User: The target is a DinB family protein from Actinomycetes.

Target sequence: MDEQCEHCGFDYGSVASATAARAIRFEAGELADRLAHSDPVAVTRRPGGEWSALEYGGHVRDVLLVQRERVLAARLHSGHTIIPMGRDERVEWREYEGIDAGQLEAEIRMTADWLARSLEAMDEDDWSRTVVYNYPQPATKTLRWLAAHTVHELVHHRQDVERLLDQSR

Starting binder: NSGGPITEAERRAARALYEMAKAGIPETKLSRALREIVKEYPMPNIVRLLREAADEAEPSNPEVAAALRRLADKLESGTLFD

Folding the sequences together gives this model.
């Protein structure tokens, strides 16, 4: 985790403040494109109990929203303890059921752009501000780390979506 | 938190997840249980144990093996949290 993800190859150290916003837009856009240009039935399948591609997409949209609020809160007051988003609960609550893939594409792109613009507005002092992140125990993390973690979420879930949709062909 | 030698408690925790998966417990609940486990035990050990359990399950229960591997992958990538 700290250096490189063995599963998807992501290197946390490779994400700089100057590149985070661009990476977020790119990865979110690629995932959103794949959802919108896939068979509407295929994106809803939950093979072997795994989340569907659509559920992964809804999760990504929500990550982008939640991370933006965490960034903005830290700019107001450094060191706030984040509130967990309830990733599994949102799926159990069927928060993503009935969402059109084209609608979700627009939502993913919009929320990615909102976060990216908030990051682009940050100066060096902002990047050094912190949150208390709950993974797996409370730990102080910089906004720089949080942005890198967000890129990692997008890379990983883009690969999850690609794998699911390639398997269903 | 480095892995260190695998303990019996860690083995029991991974076995519990395996038995839950075999019993058909939804993956969202397995994820939740796994998040509680890694509050007490080093993530590298749990990742290793989940993959070992998946290897053992593969011949007779490939869907359980796949679920355990997904849990291990989510834990290793940090995408299990938020």
């Amino acid at each position: 985790m700290d250096e490189q993800c063995e599963h998807c190859g992501f290197d946390y150290g490779s994400v700089a403040s100057a590149t985070a916003a661009r990476a977020i837009r790119f990865e979110a856009g690629e995932l959103a494109d794949r959802l919108a240009h896939s068979d509407p039935v295929a994106v809803t399948r939950r093979p072997g109990g795994e989340w569907s591609a659509l559920e992964y997409g809804g999760h990504v949209r929500d990550v982008l929203l939640v991370q933006r609020e965490r960034v903005l809160a830290a700019r107001l007051h450094s060191g706030h303890t984040i509130i967990p988003m309830g990733r599994d609960e949102r799926v159990e609550w069927r928060e993503y059921e009935g969402i059109d893939a084209g609608q979700l594409e627009a939502e993913i792109r919009m929320t990615a752009d909102w976060l990216a613009r908030s990051l682009e507005a940050m100066d060096e002092d902002d990047w050094s501000r912190t949150v208390v992140y709950n993974y797996p125990q409370p730990a102080t993390k910089t906004l720089r780390w949080l942005a890198a973690h967000t890129v990692h979420e997008l890379v990983h879930h883009r690969q999850d979506v690609e794998r699911l949709l390639d398997q269903s062909r | 938190n480095s892995g260190g030698p695998i303990t019996e408690a860690e083995r029991r925790a991974a076995r519990a997840l395996y038995e839950m998966a075999k019993a058909g417990i939804p993956e969202t609940k397995l994820s939740r249980a796994l998040r509680e486990i890694v509050k007490e035990y080093p993530m590298p050990n749990i990742v290793r144990l989940l993959r070992e359990a998946a290897d053992e399950a593969e011949p007779s229960n490939p869907e359980v093996a796949a679920a355990l591997r997904r849990l291990a992958d989510k834990l290793e990538s940090g995408t299990l949290f938020d």

All structures and outcomes here are computed predictions, not measurements.

What is the verdict on the binder mutation R70H?

Expert: Unfavourable; predicted binding goes down. In helix 4, R70 forms a salt bridge with target E50 and hydrogen-bonds to target G48's backbone. Histidine hydrogen-bonds to target E50 and Y56 but, being shorter and mostly uncharged, probably cannot replace the charge pair.

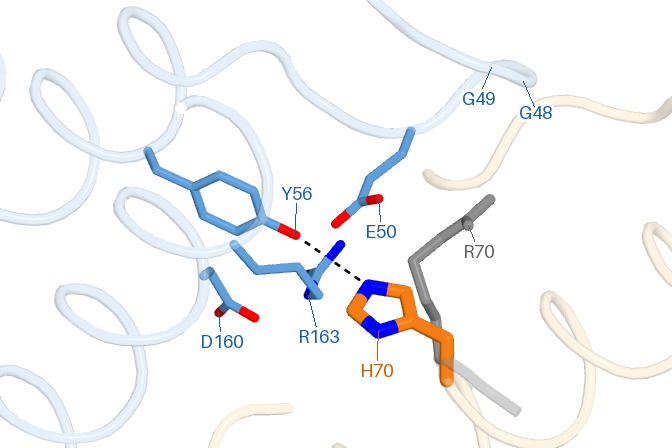
R70H near target G48, E50 and Y56, with the old side chain gray, the new one orange and target residues blue. Each close-up shows one of several predicted models, with close polar atoms joined by dashes; the text follows the consensus of the predictions, so the two can differ.

User: What effect is expected from E76Q+D82I?

Expert: They are expected to enhance binding and enter the working design. Q76 replaces a like-charge encounter with target E6 by a hydrogen bond. At the binder's tail, I82 nestles against target V63, M85, R87 and E153, adding a backbone hydrogen bond with M85. Either mutation could be responsible.

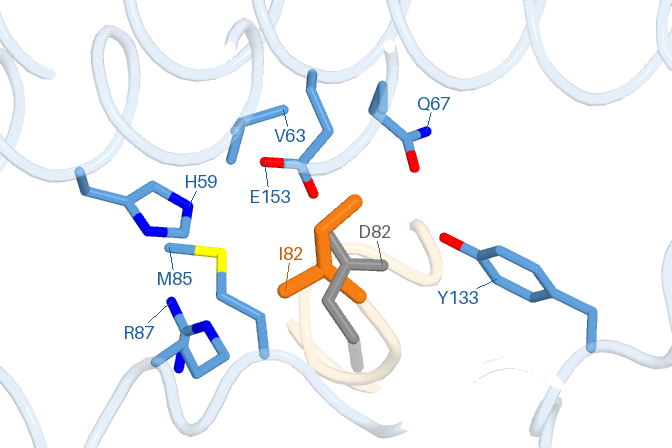
D82I among target V63, M85, R87 and E153.

User: Is R35K+K39Q bad news?

Expert: Neither good nor bad, as predicted, so it is not kept. In helix 2, K35 still pairs with target D88, losing both the attraction to E89 and the repulsion from R87, which may cancel. Q39 retains the backbone bond to target Q137 and adds contact with P136.

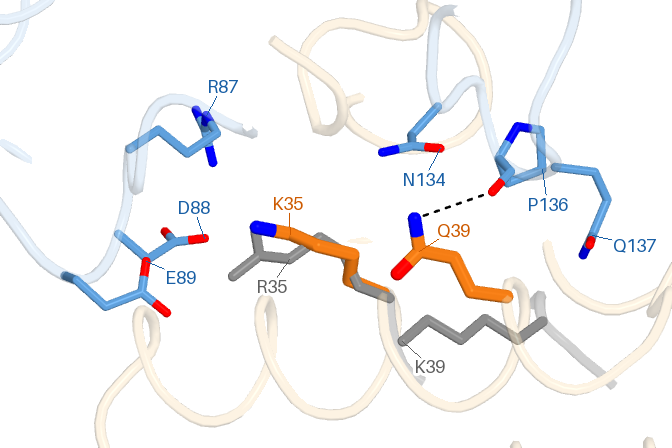
R35K+K39Q near target D88, E89, P136 and Q137.

User: Does R70S count as a gain-of-binding variant?

Expert: No, it loses a great deal of predicted binding. Serine makes no lasting target contact, giving up both the salt bridge and the packing with target E50. That may explain why it fares worse than histidine.

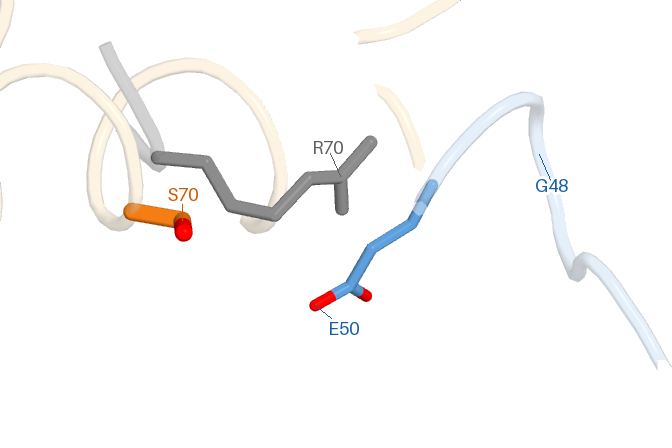
R70S near target G48 and E50.

User: What is the effect of T28I?

Expert: Negative, by prediction. T28 rests against target D88, V91 and E92 and hydrogen-bonds to E92. Isoleucine has no hydroxyl for that bond, and binder R32 also loses its salt bridge to E92. This acidic patch seems to prefer a small polar residue.

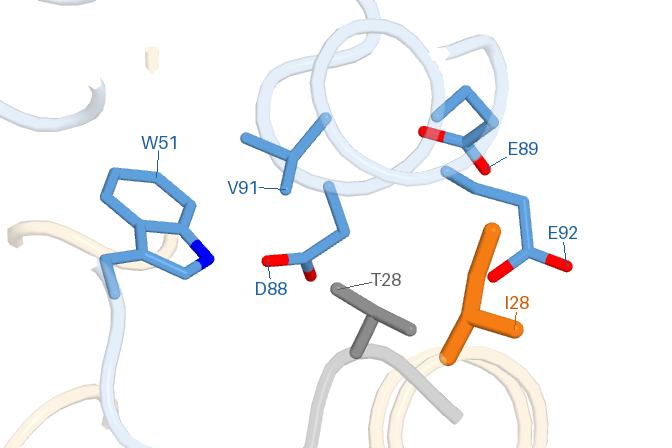
T28I beside target D88, V91 and E92.

User: How would you judge E27F+L80V?

Expert: Very unfavourable; modelled binding drops sharply. Both positions only graze the target before and after, 27 near target G49 and 80 near target R87. Binder T28 loses its hold on target E92, perhaps through a shift in docking, but neither mutation can be singled out.

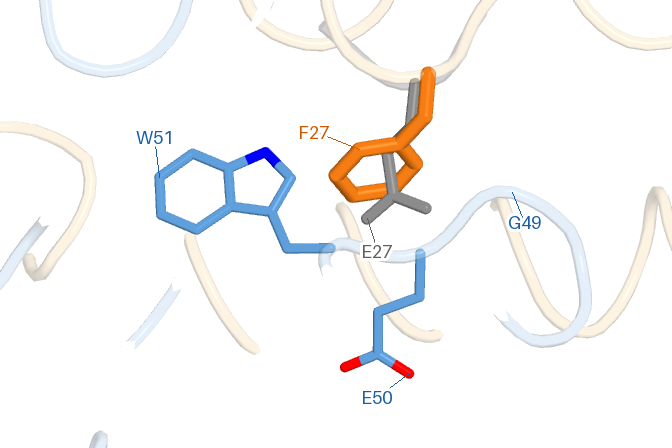
E27F near target G49, E50 and W51.

User: What should I expect from K74D?

Expert: Stronger predicted binding, so it joins the working design. K74 in helix 4 sits near the equally positive target R87. Aspartate forms a salt bridge there and hydrogen-bonds to target H156. Removing the repulsion plausibly helps.

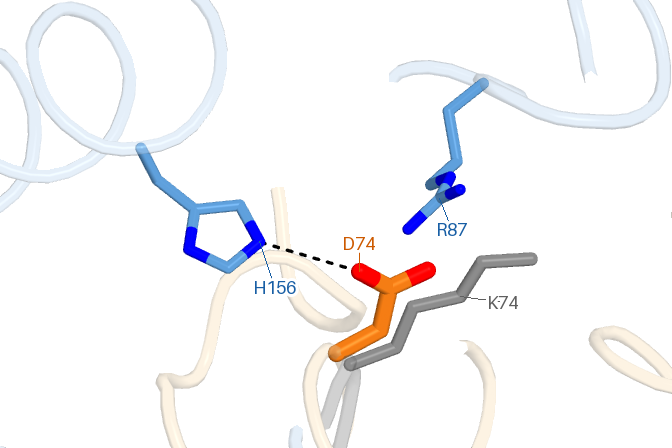
K74D with target R87 and H156.

User: Does E27V+F81H spell trouble?

Expert: Yes, the predicted loss is large. V27 remains marginal to the interface. H81 still lies against target Y135 and P136, but lacks F81's backbone hydrogen bonds to target Y133 and H149. Binder R70 also stops packing against target E50. Either mutation may be to blame.

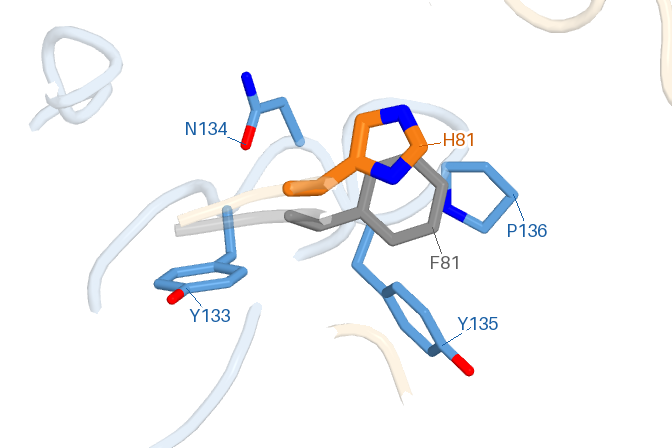
F81H beside target Y133, Y135 and P136.

User: Does F81P+I82Q gain binding?

Expert: No, computed binding falls steeply. Proline, lacking both an aromatic ring and a backbone NH, only brushes target Y135. Q82 keeps the backbone bond with target M85 but loses isoleucine's packing. The tail probably loses its seating, though the mutations are not separated.

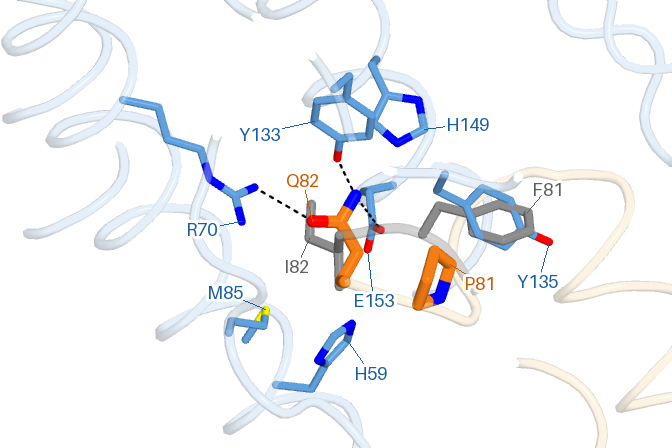
F81P+I82Q near target M85, Y133, Y135 and E153.

User: Briefly, what does E27L do?

Expert: Its predicted effect is strongly negative. Both residues only skim target G49 and E50, so direct contacts explain little. Binder R70 stops packing on target E50 and approaches D160 and R163, suggesting an indirect disturbance. Position 27 could therefore also account for the losses with E27F+L80V and E27V+F81H.

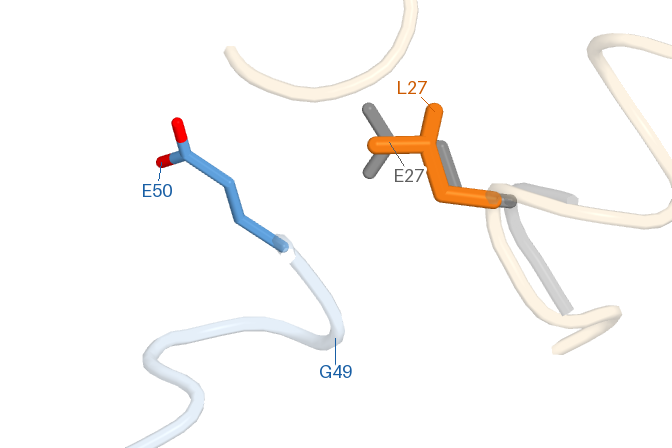
E27L near target G49 and E50.

User: What is your verdict on E27V+R32Y?

Expert: Very unfavourable in the predictions. V27 has no persistent target contact, and tyrosine forfeits R32's salt bridges with target E89 and E92. Losing a positive charge over this acidic helix looks costly, but the hydrophobic residue at 27 is also suspect.

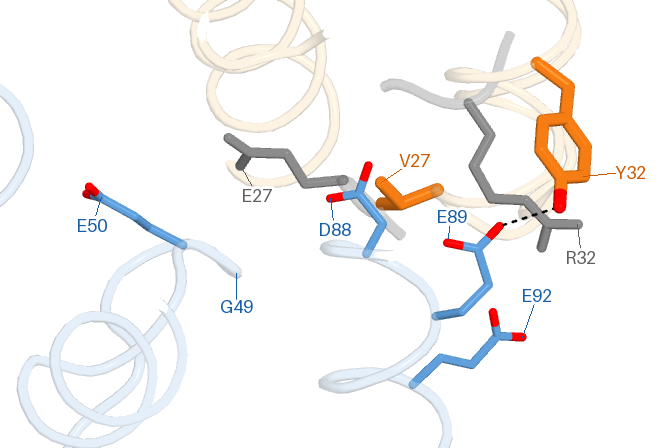
E27V+R32Y near target G49, E50, E89 and E92.

User: What is the expected result of E27D+T79V?

Expert: Enhanced predicted binding, and both are carried forward. The shorter D27 settles against target G49 and E50, forming a backbone hydrogen bond with G49. In the tail, V79 gives up a backbone bond to target R87 but extends its packing from E153 and H156 to H157. The pair shares the credit. Binder D74 loses its salt bridge to target R87, so that bridge appears dispensable.

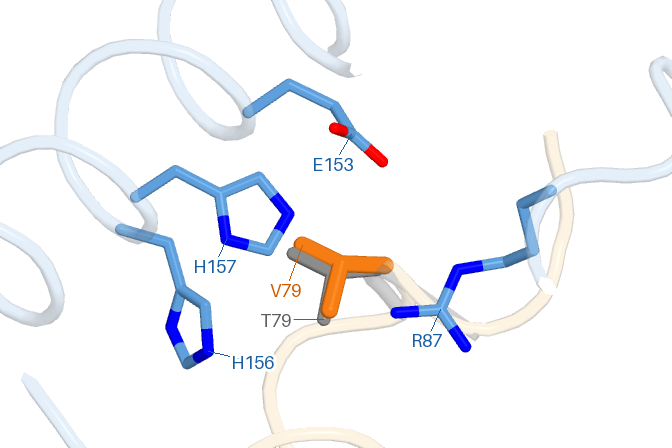
T79V near target R87, E153, H156 and H157.

User: Is G78H bad news for binding?

Expert: No, nor good news; the prediction hardly moves, and glycine stays. Histidine trades a backbone bond to target H149 for hydrogen bonding and packing with target Y135, while binder V79 loses touch with target H157. The exchange seems even.

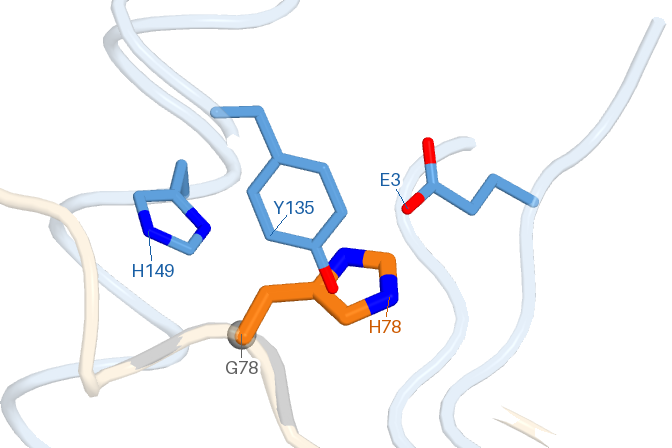
G78H near target Y135 and H149.

User: Should S31E be considered a gain?

Expert: No, predicted binding is much weaker. S31 scarcely reaches target R87 and D88, whereas glutamate forms a salt bridge with R87. However, binder D27 loses its backbone bond and packing at target G49 and E50. The longer side chain may push helix 2 out of place.

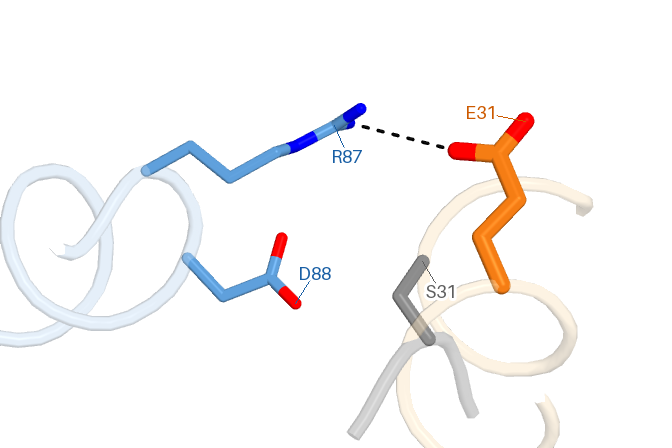
S31E beside target R87 and D88.

User: In short, what is the effect of R70N+D73N?

Expert: Strongly negative, as modelled. N73 preserves the hydrogen bond and packing with target H7, but N70 loses the salt bridge and hardly reaches target E50. Given the R70S result, position 70 is the likelier cause.

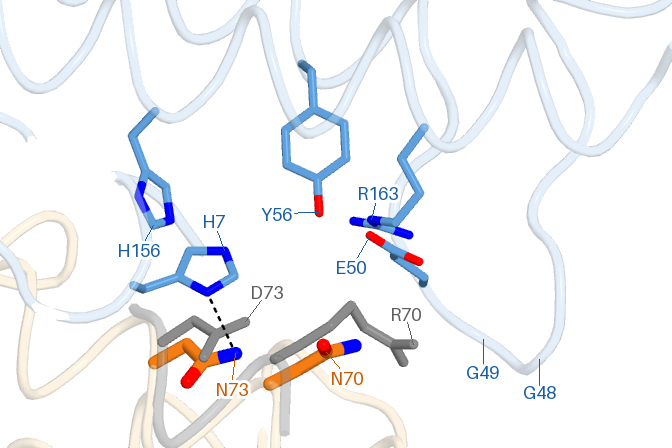
R70N+D73N near target H7 and E50.

User: How do you rate I82D?

Expert: Neutral; predicted binding is flat, and isoleucine stays. Restoring aspartate sacrifices packing with target V63, Q67 and E153 but adds hydrogen bonds to the backbone of target M85, G86 and R87. Polar contacts apparently compensate, hinting that E76Q mattered more in the earlier paired step.

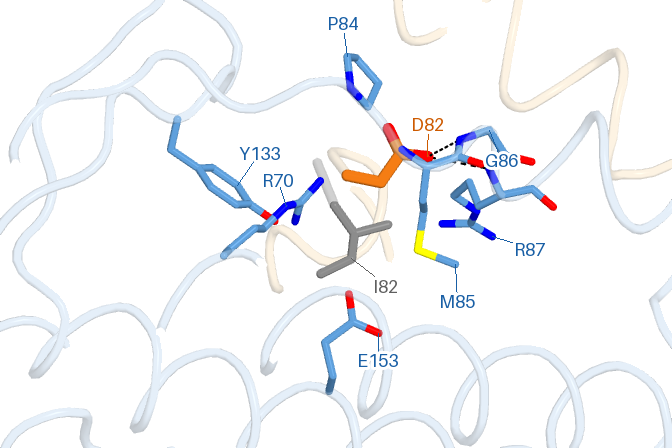
I82D beside target M85, G86, R87 and E153.

User: What is K39R+R70G expected to do?

Expert: It is expected to diminish binding greatly. R39 keeps the backbone bond to target Q137 and adds packing with Y135, while G70 has no side chain to reach target E50. As in the other steps at position 70, the missing arginine is the probable cause.

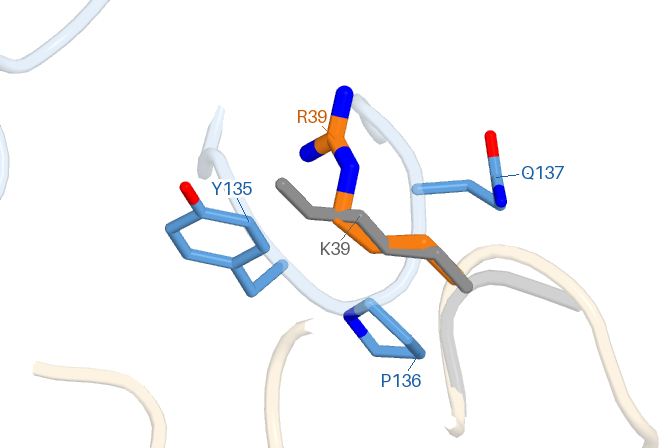
K39R near target Y135, P136 and Q137.

User: Which design is best overall, and what does this target want?

Expert: The best carries E27D+K74D+E76Q+T79V+D82I. It is predicted to bind far better than the starting binder, with a confidently modelled interface.

Final sequence: NSGGPITEAERRAARALYEMAKAGIPDTKLSRALREIVKEYPMPNIVRLLREAADEAEPSNPEVAAALRRLADDLQSGVLFI

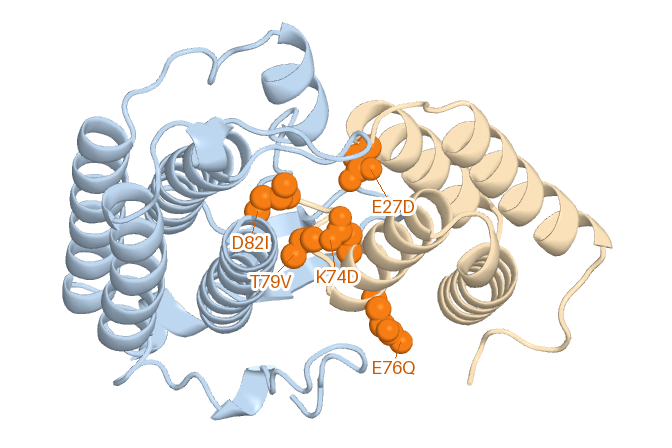
The final complex, target pale blue and binder pale orange, with side chains that differ from the start as orange spheres.

In binder helix 4, the predictions favor arginine at 70 to pair with target E50, aspartate over lysine at 74 near target R87 and H156, and probably neutral glutamine at 76 beside target E6.

In helix 2, they favor a short polar residue at 27 against target G49 and E50, threonine at 28 and a small serine at 31. Positive residues at 29, 32 and 35 complement target D88, E89 and E92, although none is tested alone.

In the tail, the best design places V79 against target H156 and H157, and F81 against target Y135 and P136; both are only changed in paired steps. Position 78 tolerates histidine, and 82 accepts isoleucine or aspartate.

The predictions argue against replacing binder R70, putting hydrophobic residues at 27 or isoleucine at 28, and adding a salt bridge, as at 31, at the expense of neighbouring contacts.